A tryptophan on one of the target's strands, with a histidine in a nearby loop and acidic residues on a neighbouring strand, was the landmark of this site. The target was an HPF/RaiA family ribosome-associated protein from Actinomycetes, possibly just one domain of it, and the binder was a nanobody.

Target: MSGTEIGPTGTLEERLRLGVGFAAADRLRVLGALSALAPHLSGWEHDQVDLEVSLKDTGGTDQKVTLQAWLAGRAHLVATSHERDLDHALADVRKDLIRQIEGERSRREPRERRKTRKRTT

Starting nanobody: QVQLVESGGGLVQAGGSLRLSCAASGFTVSDKSAAWYRQAPGKEREWVAAIMGASGSTKYADSVKGRFTISRDNAKNTVYLQMNSLKPEDTAVYYCYVYDDDFYWGQGTQVTVSA

Modelled complex:
């Protein structure tokens, strides 16, 4: 990353897919914003990682960026951000995903089902 | 309210096939990340297969690659796991998992593979 990049495609570049809300033209911007994630994927081979980033309600009051990760041997990881500035939202989900990757509890299984006890009674 | 109901489990001889179904209600599965997990007695729940959100990209644990296939049927709002060439080590309770703004699990279906 010292300004020059030679050699094979990294895991982040190879395994990141853009989901709903992002166009192909956004790819370099998204990869740049998520670049600090790359060192945290070093524990997996390329084919053991799948990442998807999506953007809901672009420009609206309910805008949400979602970054999802499937890592071999780990729970499905999900990070979301409602920041209106897209670069800030991408940084938020990057930081949250890094925290989850490095956390012990998320290493084996996804979080439990949301409890929906509230208004249903 | 979101509900996931698994079905299709049962007893089968090694080498056989089963198709598990996960019928969803309260949302559509067509653009949601979904997965199958399994838990054998005395072991931690482990990931088996996943299908990513809107992209539809699929991924499998090494132990089931080439034998199991995850898919979605939008018309029936159902996620499937086709399991072929079953082995005794595939014996487990299989759980459907879907992400739709939160994490949802089914109650599980037993798969037993006899030698």
């Amino acid at each position: 990353m010292s300004g020059t990049e030679i050699g094979p495609t990294g895991t982040l570049e190879e395994r990141l897919r853009l989901g709903v809300g992002f166009a192909a033209a956004d790819r370099l911007r998204v990869l740049g914003a998520l670049s600090a994630l790359a060192p945290h994927l070093s524990g997996w081979e390329h084919d053991q990682v799948d990442l998807e980033v999506s953007l809901k309600d672009t420009g609206g009051t309910d805008q949400k960026v979602t970054l999802q990760a499937w890592l071999a041997g780990r729970a499905h990881l999900v990070a979301t951000s409602h920041e209106r500035d897209l670069d800030h939202a991408l940084a938020d989900v990057r930081k949250d995903l890094i925290r989850q990757i490095e956390g012990e509890r998320s290493r084996r299984e996804p979080r439990e089902r949301r409890k929906t006890r509230k208004r249903t009674t | 309210q979101v509900q996931l109901v698994e079905s299709g489990g049962g007893l089968v001889q090694a080498g056989g096939s089963l198709r598990l179904s996960c019928a969803a209600s309260g949302f559509t599965v067509s653009d949601k990340s979904a997965a199958w997990y399994r838990q054998a007695p005395g072991k931690e729940r482990e990931w088996v297969a996943a299908i990513m959100g809107a992209s539809g990209s699929t991924k499998y644990a090494d132990s089931v690659k080439g034998r199991f296939t995850i898919s979605r049927d939008n018309a029936k709002n159902t996620v499937y796991l086709q399991m072929n060439s079953l082995k005794p080590e595939d014996t487990a309770v299989y759980y459907c998992y879907v992400y739709d703004d939160d994490f949802y699990w089914g109650q599980g279906t037993q798969v037993t593979v006899s030698a």

Every structure and outcome here was computed, with designs judged at their modelled interface, and nothing was measured. Numbering runs sequentially along each chain and follows no antibody scheme.

At the start, binder A35, W47, A50, M52 and Y97 surrounded target W70. CDR2 met target D50 and E52, while CDR3 lay over target H76 and V78 and reached the C-terminal tail. Each trial mutated the incumbent, meaning the best nanobody so far, and was compared with it.

Trial 1 combined G to Y at position 53 in CDR2 with F to Y at position 103 in CDR3, and came out behind in the prediction. Binder G53 had only grazed target E52, while F103 had rested against target V78 and R111. The variant could not be placed reliably, so neither the added ring nor the added hydroxyl could be singled out.

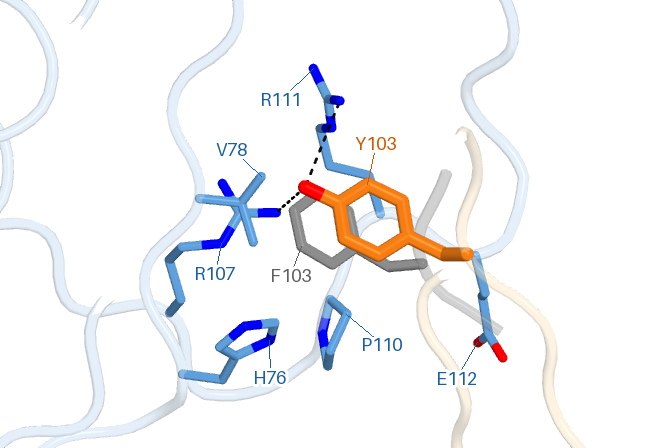
F to Y at position 103 near target H76, V78 and R111, with the old side chain gray, the new one orange and target residues blue. In every panel, a dashed line is a polar contact in that particular model; the text goes by what most predictions agree on, which may be fewer bonds.

Trial 2, D to G at position 31 in CDR1 plus F to E at position 103, was predicted to bind worse. Binder D31 had no consistent partner. Glutamate at 103 might have suited target R111, but it gave up the ring covering target V78, and no dependable pose emerged to show which mutation mattered.

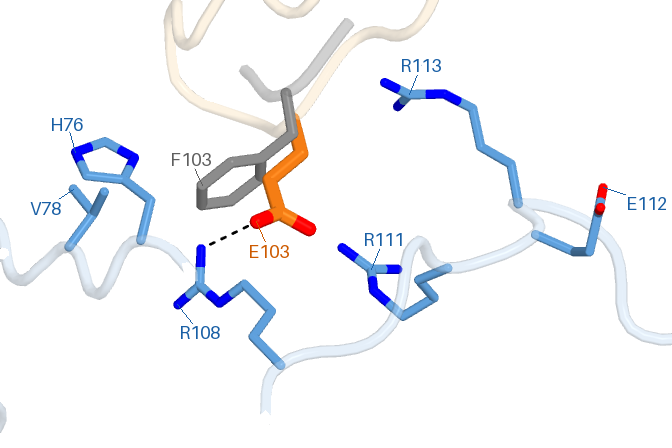
F to E at position 103, with target V78, R108 and R111.

In trial 3, A to I at position 50 in CDR2 was expected to hurt. The alanine had sat against target W70. A larger aliphatic group can suit an indole ring, but this complex was too uncertain for the contacts to explain the result.

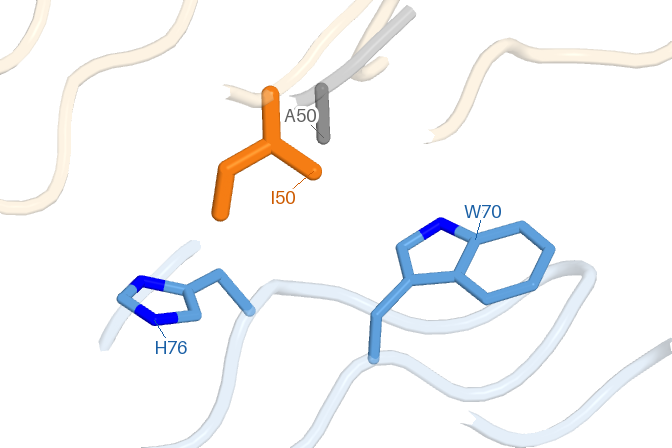
A to I at position 50, with target W70 and H76.

Trial 4 paired S to R at position 33 in CDR1 with G to K at position 53, and the prediction put it behind. Binder S33 had hydrogen-bonded to target Q68, and G53 had lain beside target E52. Two long, positive side chains may have been hard to accommodate there, though the pose was unresolved.

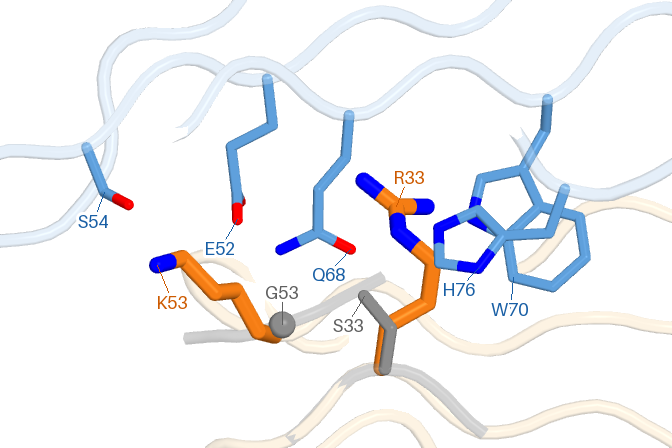
S to R at position 33 and G to K at position 53, laid onto the incumbent's pose near target E52, Q68 and W70.

M to W at position 52 in CDR2, trial 5, was predicted to bind worse. The flexible methionine had fitted against target E52 and W70. A rigid indole may have been too bulky for that space, but there was no trustworthy placement to confirm it.

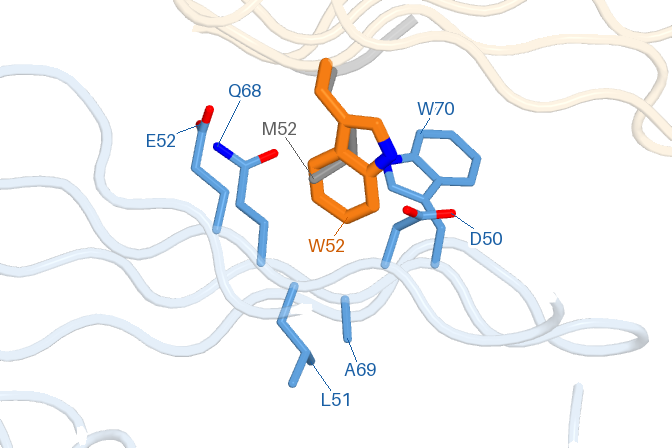
M to W at position 52, with target E52, Q68 and W70.

Trial 6 changed Y to K at position 99 in CDR3 and came out behind in the prediction. The tyrosine had covered target H76 and V78. Lysine lacks that flat face, which could be why the modelled binding mode became uncertain.

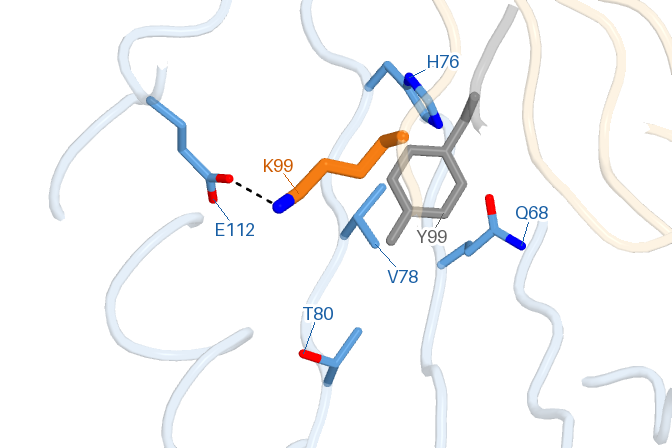
Y to K at position 99, with target Q68, H76 and V78.

For trial 7, S to H at position 33, predicted binding was worse, and no clear pose remained. Histidine can hydrogen-bond, but needs more room than the serine that had reached target Q68. Together with the arginine variant, this suggested a preference for a small side chain.

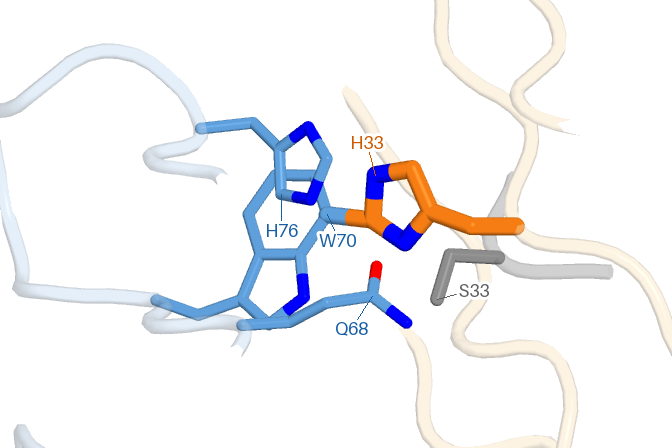
S to H at position 33, with target Q68, W70 and H76.

Trial 8 made S to A at position 57 in CDR2 and Y to F at position 99, a pair expected to hurt. Binder S57 had brushed target D50, and Y99 had lain on target H76 and V78. Each mutation removed only a hydroxyl, yet the pose became unreliable. The earlier contacts offered no clear reason.

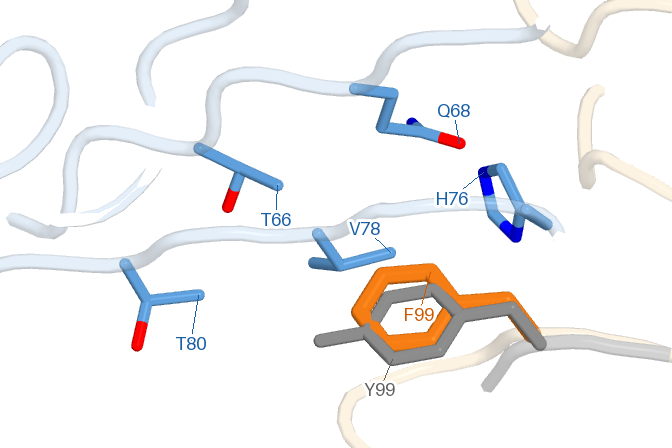
Y to F at position 99, with target Q68, H76 and V78.

With G to I at position 53 and D to G at position 101 in CDR3, trial 9 fell behind in the prediction. It added bulk beside target E52 and removed the carboxylate that had formed a salt bridge with target K64. Either could have cost it a well-defined pose.

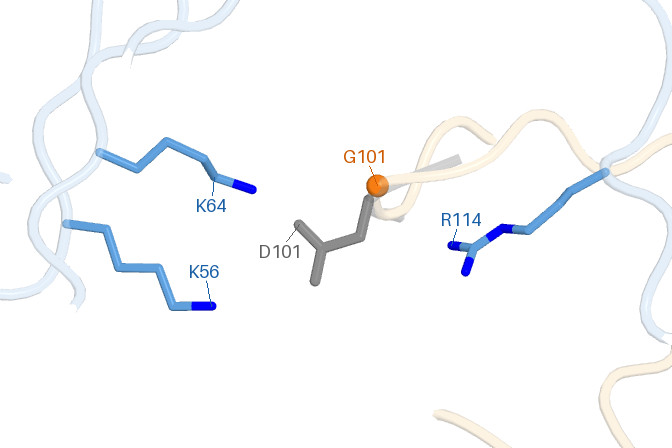
D to G at position 101, laid onto the incumbent's pose near target K56 and K64.

Trial 10, S to V at position 55 in CDR2, was predicted to bind worse. The serine had hydrogen-bonded to target E52 through both backbone and side chain. Valine has no hydroxyl to offer a carboxylate, a plausible cause, although the variant's own placement was doubtful.

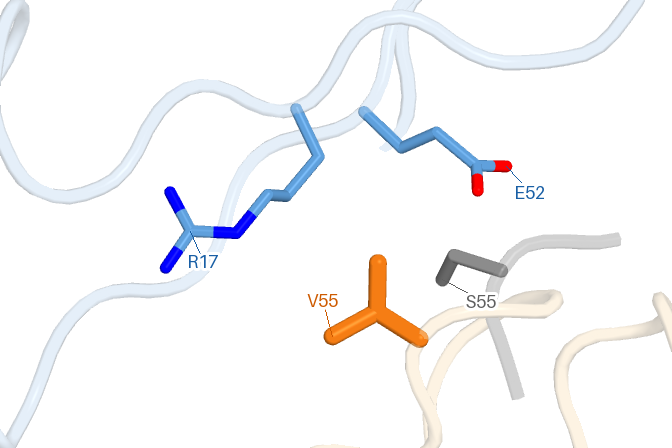
S to V at position 55, with target R17 and E52.

In trial 11, Y to L at position 97 and D to N at position 102, both in CDR3, were together expected to hurt. Binder Y97 had touched target W70, H76 and P110 and hydrogen-bonded to H76, whereas D102 had no regular contact. Losing the tyrosine seemed the likelier cause, but it was not tested alone and the pose was uncertain. The starting design remained the incumbent.

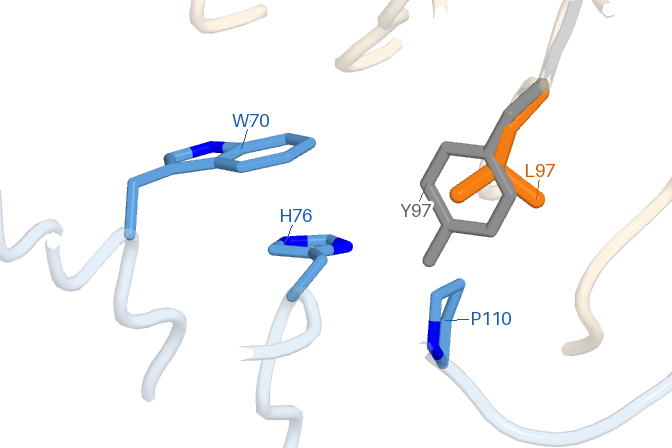
Y to L at position 97, laid onto the incumbent's pose near target W70, H76 and P110.

Trial 12 brought K to M at position 59 in CDR2 together with F to K at position 103, and came out far ahead in the prediction. Binder K59 had formed a salt bridge with target D50 and a hydrogen bond to the backbone of target D47. Methionine instead nestled against target Q48, V49, W70 and L71, a largely nonpolar patch suited to its flexible, uncharged chain. Binder K103 traded the phenylalanine's contacts with target V78 and R111 for a hydrogen bond to the backbone of target H76.

The pose shifted too, with binder W47 gaining target A72 and binder W105 leaving target P110. A closer fit around target W70 may have outweighed the lost salt bridge, but neither mutation could be credited alone. Both were carried forward.

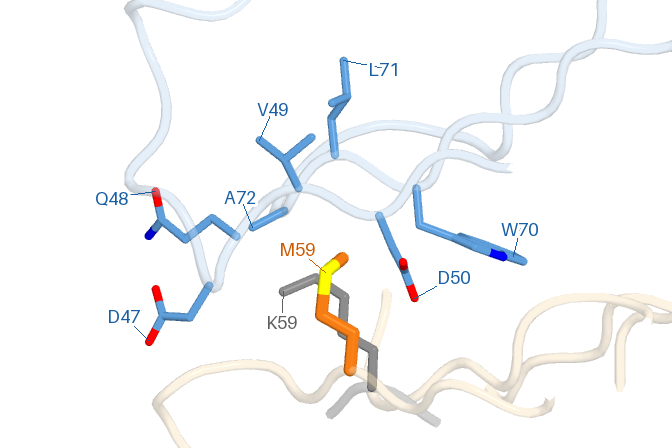
K to M at position 59, with target Q48, V49, D50, W70 and L71.

Trial 13, G to D at position 53, was predicted to bind far worse. The aspartate gained a salt bridge with target R17 but sat close to the like charge of target E52, which glycine had merely skimmed. The nanobody moved, losing the hydrogen bond from its S33 to target Q68 and the contacts of its Y37 with target W70 and its M52 with target L51. Repulsion may have contributed, though the earlier neutral and positive replacements, each paired with another mutation, hinted at a broader need for glycine.

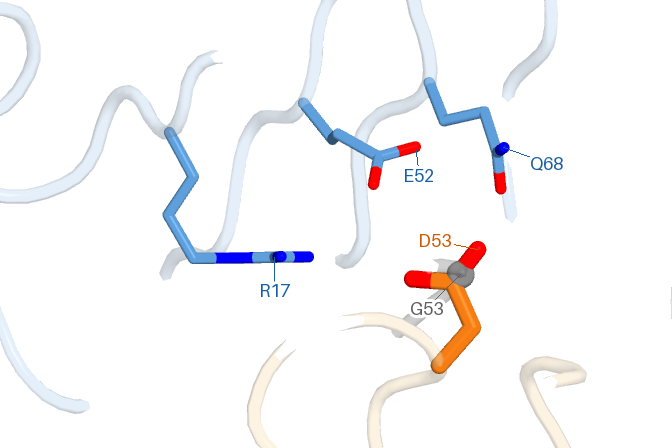
G to D at position 53, with target R17, E52 and Q68.

Trial 14 repeated A to I at position 50 on the newer incumbent, and this time it was expected to help. Like alanine, isoleucine lay against target W70, presumably covering more of the ring. Binder W47 gained a hydrogen bond to the backbone of target R74 and binder S57 reached target R17, while binder M59 lost target L71. The reversal from trial 3 suggested that isoleucine fitted only in the setting created by M59 and K103. It was kept.

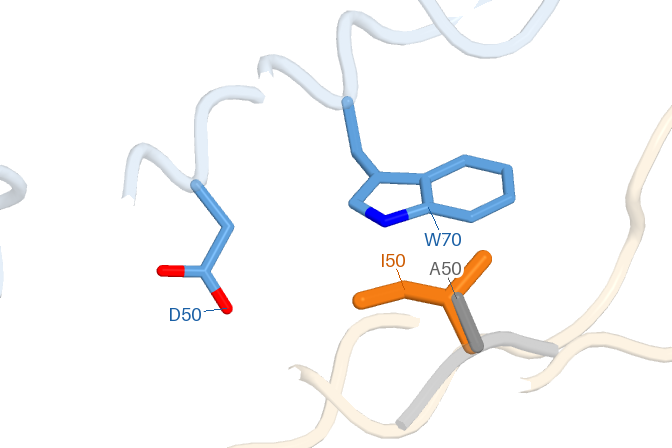
A to I at position 50, with target D50 and W70.

A to S at position 34 in CDR1, trial 15, came out about level in the prediction. The alanine had no lasting target contact and the serine only grazed target W70, so the hydroxyl apparently added little. The incumbent stayed.

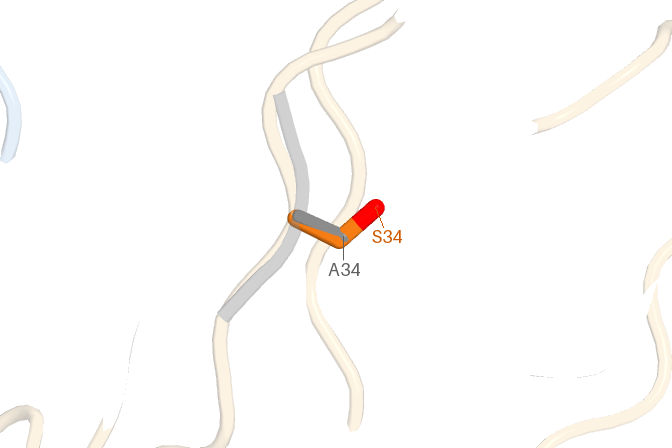
A to S at position 34, with no target residue close enough to draw.

Trial 16 joined G to P at position 53 with Y to R at position 97 and landed far behind in the prediction. Proline restricted the backbone where glycine had skirted target E52. Arginine replaced the tyrosine that had leaned on target W70 and H76 and hydrogen-bonded to the latter. Either change could have been disruptive, and no credible pose was found.

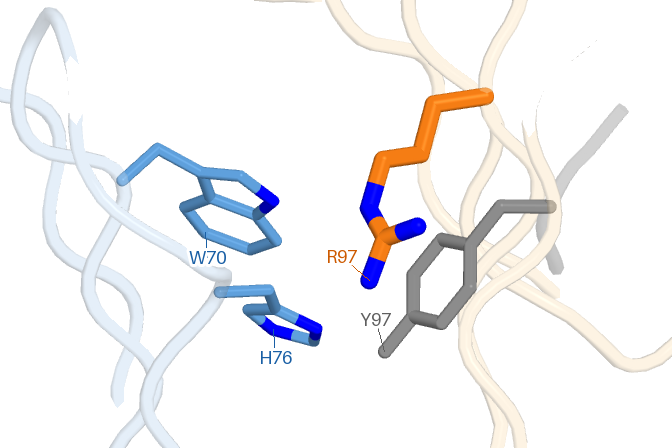
Y to R at position 97, with target W70 and H76.

Trial 17 combined A to S at position 34 with T to I at position 58 in CDR2, and was predicted to bind better. Binder S34 again only brushed target W70, and position 58 had no stable target contact before or after. Since S34 alone had made little difference, the gain seemed to need I58, by itself or with the serine. The pose shifted, but the contacts did not explain the improvement. Both mutations were kept.

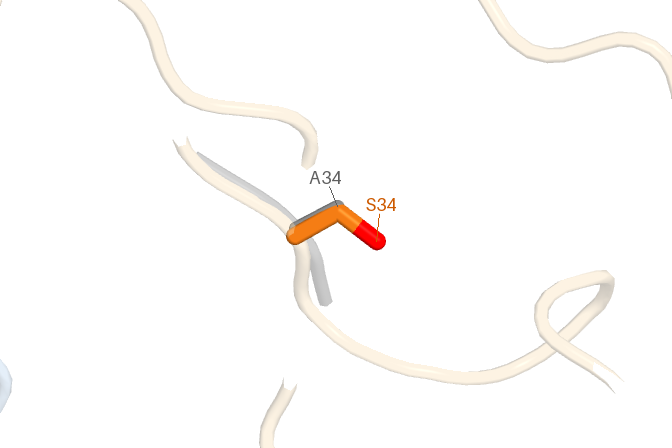
A to S at position 34, with no target residue near enough to be shown.

That design was the best overall. It carried S34, I50, I58, M59 and K103, had a confidently modelled interface, and was predicted to bind far better than the start.

Final nanobody: QVQLVESGGGLVQAGGSLRLSCAASGFTVSDKSSAWYRQAPGKEREWVAIIMGASGSIMYADSVKGRFTISRDNAKNTVYLQMNSLKPEDTAVYYCYVYDDDKYWGQGTQVTVSA

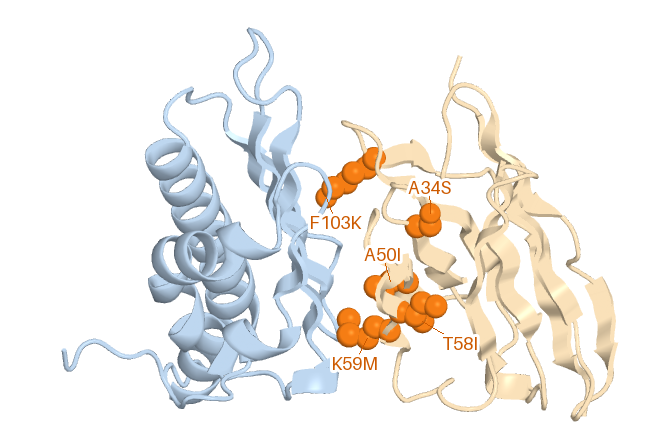
The whole final complex, with the target pale blue, the binder pale orange and side chains that differ from the start as orange spheres.

Above all, the predictions favored a nonpolar and aromatic enclosure for target W70, supplied by binder A35, Y37, W47, I50, M52, M59 and Y97. Flexible methionines suited positions 52 and 59, and isoleucine suited 50 once M59 and K103 were present. Binder Y97 and Y99 covered the patch around target H76 and V78, with K103 bonding to the H76 backbone. The starting contacts with the target's tail appeared dispensable.

Around that core, the predictions favored small hydroxyl side chains, with binder S33 bonding to target Q68, S55 to target E52 and S57 to target D50. Complementary charges completed the interface, binder D101 pairing with target K56 and K64, and binder K65 with target D47. They argued against extra bulk at binder positions 33 and 52, removing the hydroxyl at 55, giving up the tyrosines at 97 and 99, and replacing G53, particularly with an acid beside target E52. Several of those warnings rested on paired mutations or uncertain poses, and position 50 showed that a mutation's predicted effect could reverse once the surrounding interface changed.